# Side-chain swaps in a minibinder against AhpD

The target was alkyl hydroperoxide reductase AhpD from Burkholderiales.

Target sequence: MQARLDFYKASPEALKALIALEVAVGKLGLDPKLVDLVKLRASQINGCAYCIDLHTADLRKAGETDRRLATLGVWHETPFFTEREQAALAWTEALTEVAQTRAPDAAYAALAAQFTEAEQVNLTMAINTINSWNRLSIGFRKTLTA

Starting binder: GLRAEGRAFLADPGYPYATPETRIFIRELLRMSRDPNDPDSEGDEPGDGTPEEKARFRGLLEDVLEILREARQ

Computed backbone of the complex, before any changes:
Amino acid sequence: MQARLDFYKASPEALKALIALEVAVGKLGLDPKLVDLVKLRASQINGCAYCIDLHTADLRKAGETDRRLATLGVWHETPFFTEREQAALAWTEALTEVAQTRAPDAAYAALAAQFTEAEQVNLTMAINTINSWNRLSIGFRKTLTA
Amino acid sequence: GLRAEGRAFLADPGYPYATPETRIFIRELLRMSRDPNDPDSEGDEPGDGTPEEKARFRGLLEDVLEILREARQ
């Protein structure tokens, strides 16, 4: 598979804006480990190989276990994730596939039980940001190299 | 210098708010702003990009590093 274009070169000003958003979201106080899980889960759902490889490596460097990484795609079938993590992952799935799910009441109820109103918005912005990166990488065929 | 700061950022896995995407962007900005006369250049590649294009990418490198410096404080 060959890249369609190099979006870093084609429109670096647009990427500067996305980086500024990502940094701003990172300052909002959510646990960085939680945000990293959200980023990986959204990337799995969208099927962004480049993003999956990147965020998996970053989570392992931060001390994430092989069992949690291997079962993240089926987190709801495991006892490995806290209630707060499960709520965030359900919301990630709901919003990453929002055209199909329409953000159902059950996912929102779980979110609201674990996150303050400010945290709900902050998490949603983190989900939006990683989905933006996924769309760039998938749309322009960002490739993995050996 | 600016380029040395960019490389130091890439070498620091504990930098606050440093994400893999941000690290990739800094690496690309370093590559696209490469100047053979800069002693911190990662390589002397002939004829890639105009001086104006390299200056544009260097300005963006400066802007992104400033965002990261401000976020760290």

All structures, and every verdict on whether a swap strengthened, weakened or preserved binding, were computed rather than measured.

## E21H and L60W

The first variant changed two residues of the starting binder. E21, in helix 2, hydrogen-bonded to target H55 and touched W133, close to the like charge of target E22. L60, in helix 3, rested on target P12, E13 and K16. Together, E21H and L60W were predicted to leave the binder about as potent as before.

Histidine kept the hydrogen bond without the charge conflict, and tryptophan kept leucine's partners, but binder R56 lost target P12 and its salt bridge to E13. Gains and losses may have cancelled. The starting design remained the current lead.

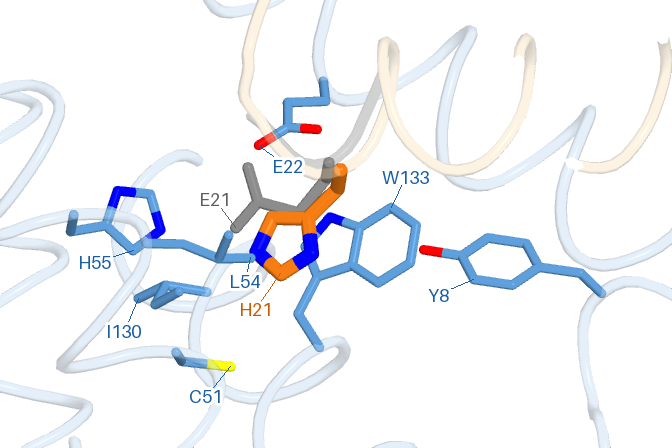
E21H is shown with the old side chain in gray, the new one in orange and target residues, including E22, H55 and W133, in blue. Each close-up shows one of several predicted models, with close polar atoms joined by dashes; only those that persist from model to model count as bonds in the text.

## V64F

Binder V64, in helix 3, only grazed target K16 and I19. The model suggested that V64F hindered recognition of the target. The ring reached target I19 and V23, while binder I67 lost target A20 and V23, so the added bulk probably displaced a useful neighbor.

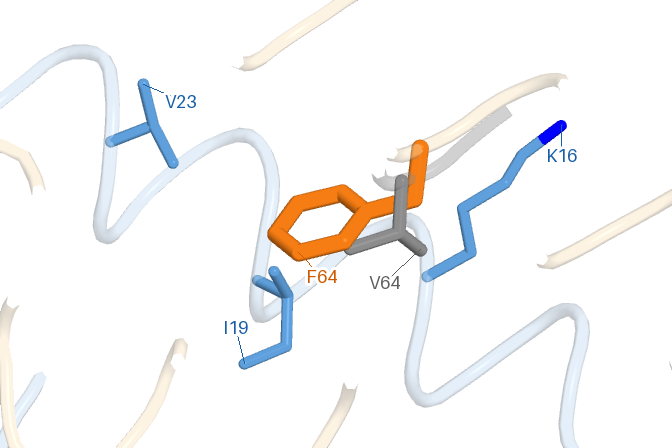
V64F is shown beside target K16, I19 and V23.

## I67M

Binder I67, in helix 3, lay against target A20 and V23. Bearing I67M, the binder was predicted to bind more strongly, and this variant became the current lead. Methionine kept both partners and added target I19, perhaps because its longer, flexible chain followed the nonpolar surface better. Elsewhere, binder E21 gained contact with target E22 and a salt bridge to K39.

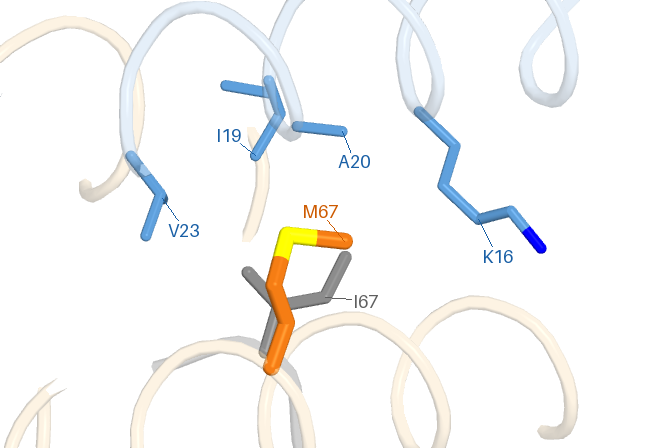
I67M appears with target K16, I19, A20 and V23.

## P20W and E28Y

In binder helix 2, P20 touched target L54 and D58, while E28 leaned on target Y8 near the like-charged D6. With P20W and E28Y engineered in, the binder was expected to be a looser partner, and neither swap was kept.

Tryptophan found no new partners. Tyrosine hydrogen-bonded to target D6 and the backbone of K9, but binder I24 lost target L54 and binder F25 lost target P12. The larger rings may have unsettled the helix, though neither could be blamed individually.

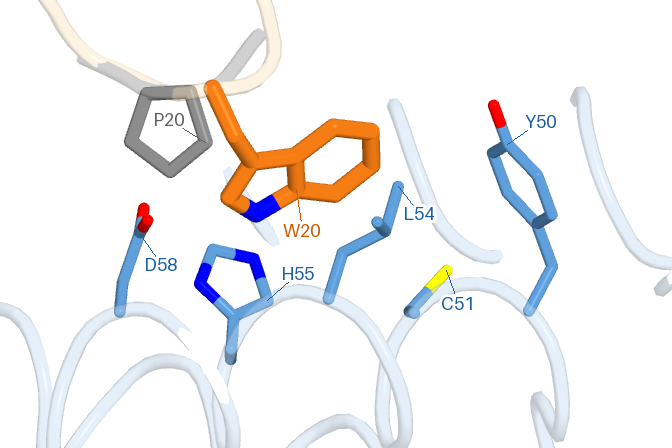
P20W is drawn with target Y50, C51, L54, H55 and D58.

## I24A

Binder I24, in helix 2, sat among target Y8, Y50 and L54. With I24A, the computed affinity fell. Alanine merely brushed the two tyrosines and no longer reached the leucine, which suggested that this hydrophobic patch needed more than a methyl group to cover it.

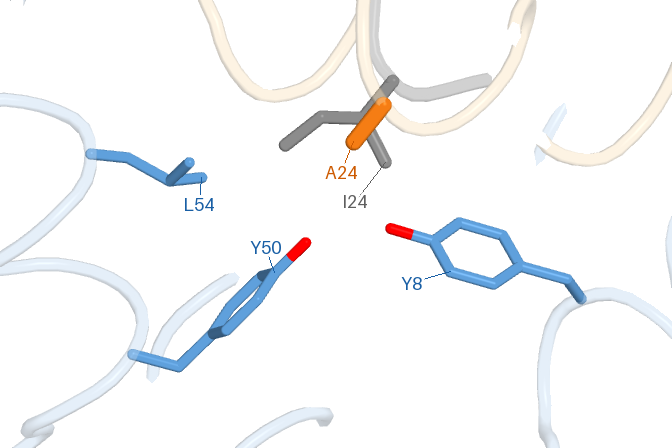
I24A is shown with target Y8, Y50 and L54.

## F25W

Binder F25, also in helix 2, contacted target Y8, P12, L15, K16 and I19. Predicted binding deteriorated sharply after F25W. Tryptophan retained all of these except K16, and binder L60 lost target E13. Those modest changes did not explain so large a drop, although the double ring may have been too bulky for the site.

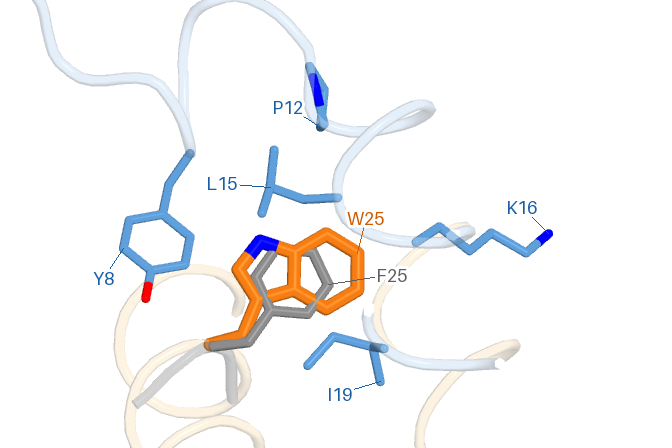
F25W appears among target Y8, P12, L15, K16 and I19.

## G14N and T22V

Binder G14 lay in a loop with no lasting target contact, and binder T22, in helix 2, touched target I19. G14N with T22V rendered the binder more potent in the prediction, and both entered the current lead.

Asparagine likewise made no stable contact, valine still met target I19, and binder F25 lost target P12. Replacing threonine's hydroxyl with a methyl plausibly suited a hydrophobic partner, but an effect of asparagine on the loop could not be excluded.

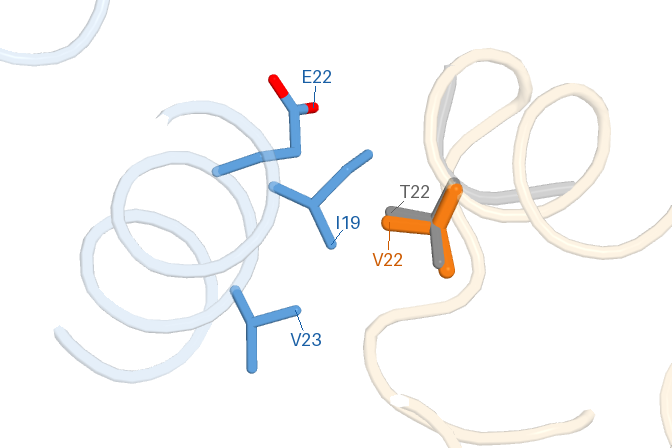
T22V is shown near target I19, E22 and V23.

## F25I

In the current lead, F25 touched target Y8, L15, K16 and I19. Modelling suggested that F25I impaired recognition. Isoleucine lost K16 and kept the others; its shorter, branched shape probably filled the site less well than a flat ring.

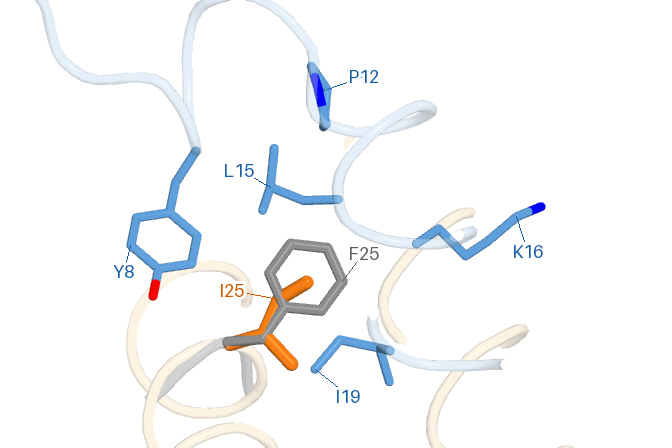
F25I is drawn with target Y8, P12, L15, K16 and I19.

## T19D

Binder T19, in the loop before helix 2, touched target E22 and hydrogen-bonded to it. Carrying T19D, the binder was predicted to bind less strongly. Aspartate gave up that bond and placed a negative charge beside the glutamate, a likely penalty. It formed a salt bridge with target K39, but binder E21 lost its own bridge to that lysine.

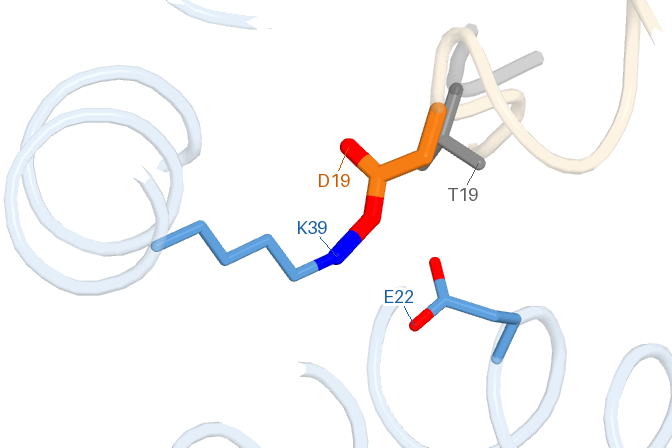
T19D appears with target E22 and K39.

## E21W and M67I

Binder E21 touched target E22 and W133, paired with K39 and hydrogen-bonded to H55, while binder M67 covered target I19, A20 and V23. With E21W and M67I built in, the binder was expected to be an essentially unchanged partner, so the current lead stood.

Tryptophan lost the salt bridge, kept the hydrogen bond and spread onto target Y50, C51, L54 and I130. Isoleucine gave up target I19. Since methionine had earlier outperformed isoleucine, the tryptophan may have offset the reversal, but it was never tested alone.

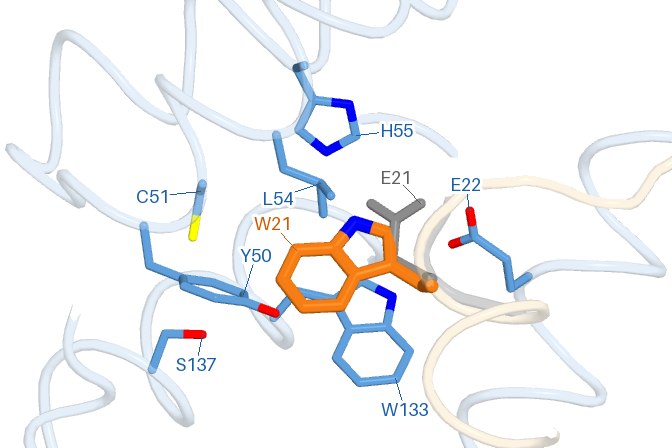
E21W is shown with target residues including E22, Y50, L54, H55 and W133.

## F25H

The binder's F25 ring lay against target Y8, L15, K16 and I19. With F25H, the modelled affinity dropped. Histidine lost target K16, binder V22 lost target I19, and binder L60 lost target E13. A smaller, polar ring was probably a poor match for this largely nonpolar site.

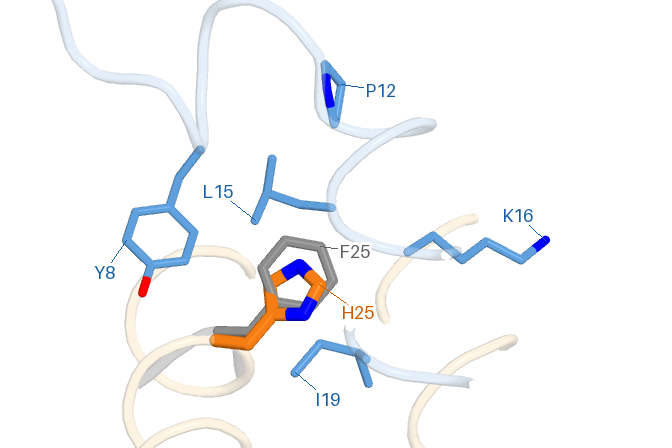
F25H is drawn among target Y8, P12, L15, K16 and I19.

## E21V and F25M

Binder E21 made polar links to target K39 and H55, and binder F25 occupied the site around target L15. Predicted binding remained comparable after E21V and F25M, and neither was carried forward.

Valine lost both polar links but still touched target E22 and W133. Methionine held target Y8, L15 and I19 and, like the other replacements here, missed K16, so that loss alone did not decide the outcome. Its flexible chain may have fitted better, or valine may have compensated by removing a repelling charge.

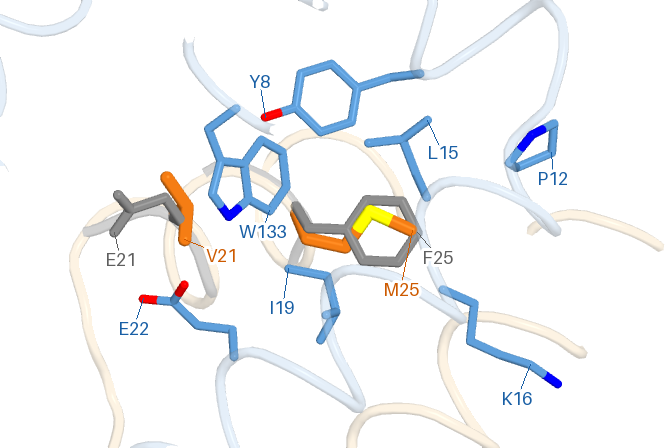
E21V and F25M appear with target residues including Y8, L15, I19, E22 and W133.

## M32W

Binder M32, in helix 2, met target Y8 and K9. M32W left the binder's predicted potency about the same. Tryptophan touched only K9, suggesting that the contact with Y8 from this position mattered little.

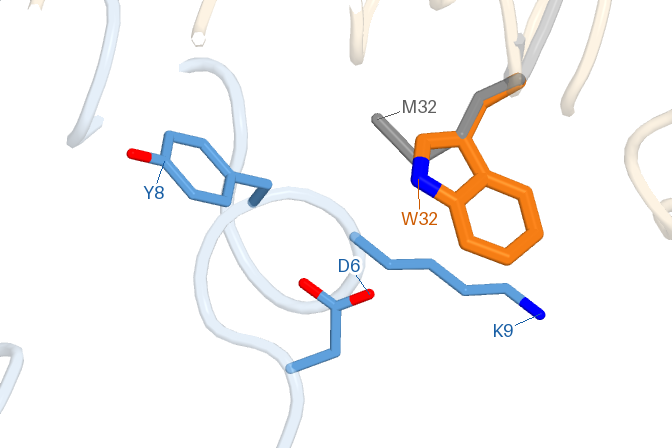
M32W is shown beside target D6, Y8 and K9.

## P20V

Binder P20 rested on target L54 and D58. The model suggested that P20V had little effect on recognition. Valine kept only L54; binder V22 gained target E22, while binder I24 lost target Y50. These small shifts may have balanced out.

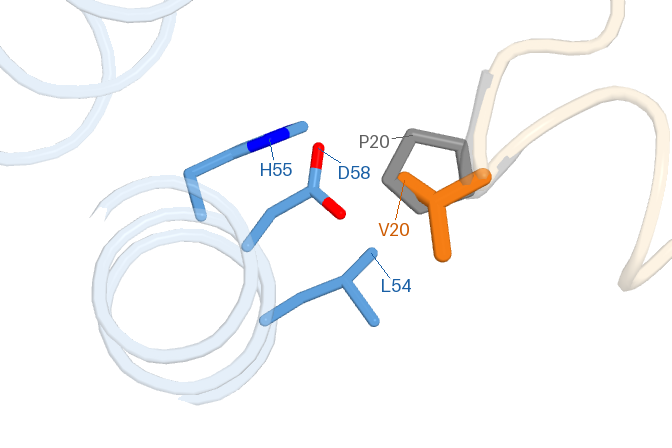
P20V is drawn with target L54, H55 and D58.

## A71W

Binder A71, near the end of helix 3, touched target K27. Bearing A71W, the binder was predicted to bind more weakly. Tryptophan made no consistent target contact, and binder M67 lost target I19. The large ring probably could not sit where the methyl had.

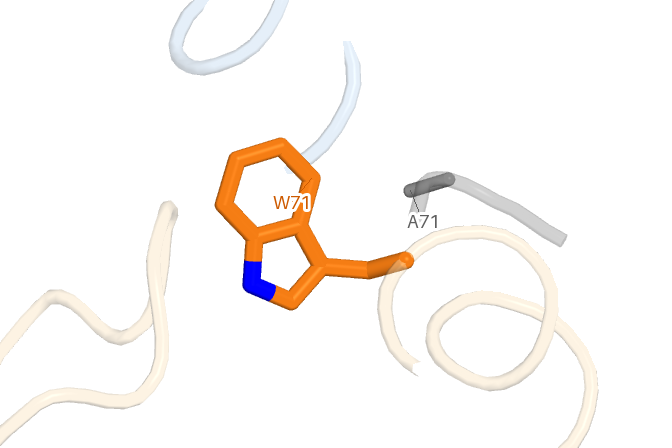
A71W is shown with the old binder laid onto the new pose.

## L68V

Binder L68, in helix 3, only skimmed target V23. With L68V introduced, the binder was expected to be a similarly tight partner. Valine stayed just as marginal, consistent with a minor role at the interface. Binder F25 regained target P12, but the current lead did not change.

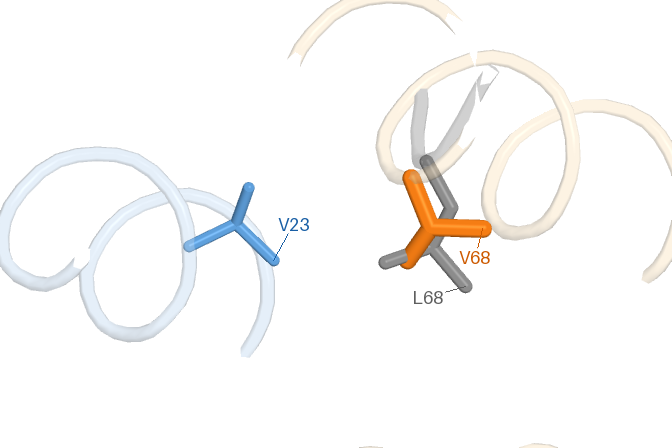
L68V appears near target V23.

## F9V

Binder F9, in helix 1, had no persistent contact with the target. With F9V, the predicted affinity rose, and the swap joined the current lead. Valine made no steady contact either, but helix 3 changed its grip: binder V64 gained target I19, while binder M67 traded target I19 and V23 for K16. The smaller residue may have let the binder's helices settle differently, although the contacts did not establish a cause.

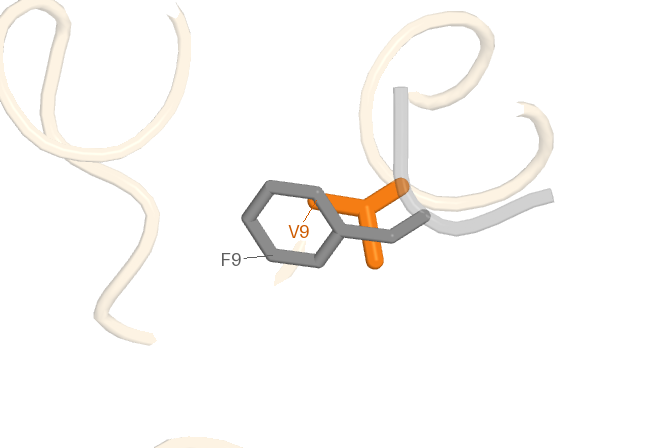
F9V is shown with no target residue close enough to draw.

## L60V

Binder L60 lay across target P12, E13 and K16. Computed binding stayed comparable after L60V, which was not retained. Valine no longer reached target E13, and binder F25 lost target K16, so neither contact appeared essential.

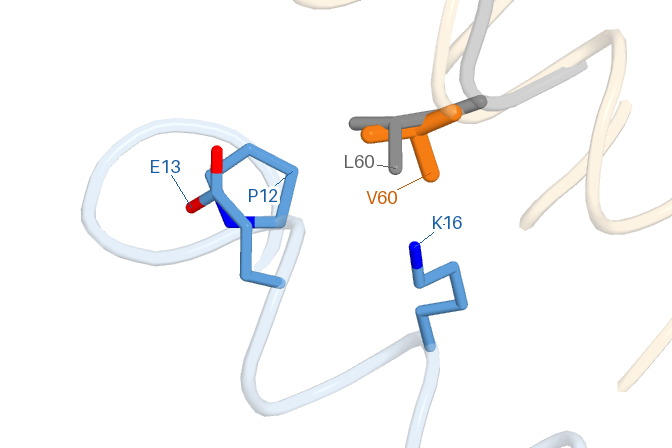
L60V is drawn with target P12, E13 and K16.

## V22M

Binder V22 sat against target I19. V22M rendered the binder far less potent in the prediction. Methionine extended to target V23, but binder T19 lost its hydrogen bond to target E22, and binder E21 lost its packing against that same residue. The longer chain likely crowded a tight spot and disturbed the neighboring loop.

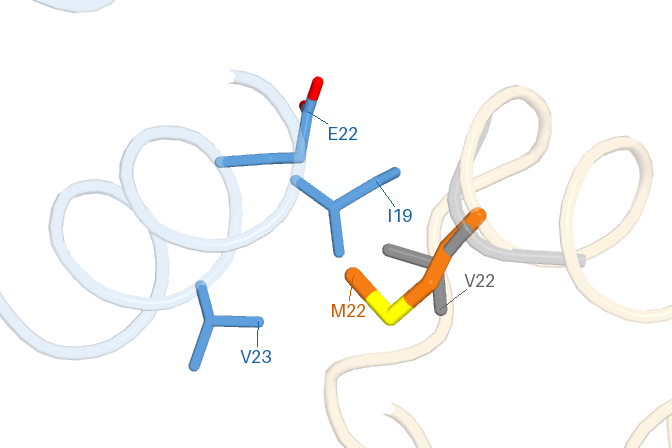
V22M appears with target I19, E22 and V23.

## The design with F9V, G14N, T22V and I67M

The best design overall carried these four swaps and was predicted to bind far better than the start.

Final binder: GLRAEGRAVLADPNYPYATPEVRIFIRELLRMSRDPNDPDSEGDEPGDGTPEEKARFRGLLEDVLEMLREARQ

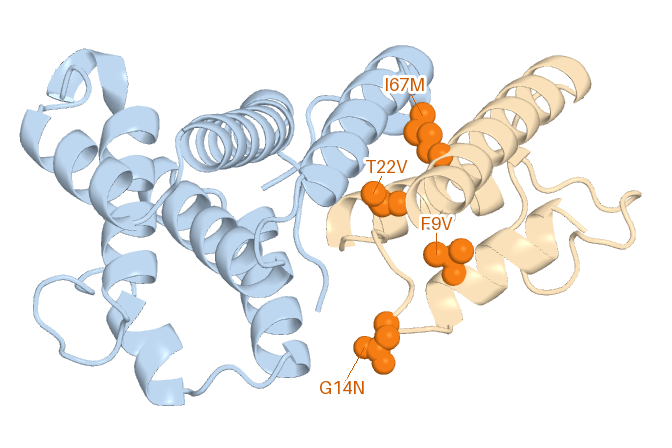
The final complex is shown with the target in pale blue, the binder in pale orange and the side chains that differ from the start as orange spheres.

## What AhpD wanted from a binder

The predictions favored a closely fitted hydrophobic face on binder helix 2: a compact valine at 22 against target I19, isoleucine at 24 over target Y8, Y50 and L54, and phenylalanine at 25 against target Y8, L15 and I19. Methionine at 25 was tolerated when paired with E21V. They also favored flexible methionine at binder position 67 and, away from the interface, valine over phenylalanine at 9.

Among polar contacts, the hydrogen bond from binder T19 to target E22 looked worth preserving, since both variants that lost it fared worse. Binder R31, R56 and D63 formed salt bridges with target D6, E13 and K16, respectively, but were never swapped. Binder positions 20, 32, 60 and 68 each tolerated a replacement, and 21 accepted several in paired swaps.

The predictions argued most strongly against methionine at binder position 22 and tryptophan at 25. They also disfavored isoleucine or histidine at 25, alanine at 24, aspartate at 19 and large rings at 64 or 71. Matching a side chain to the available space appeared to matter more than adding contacts.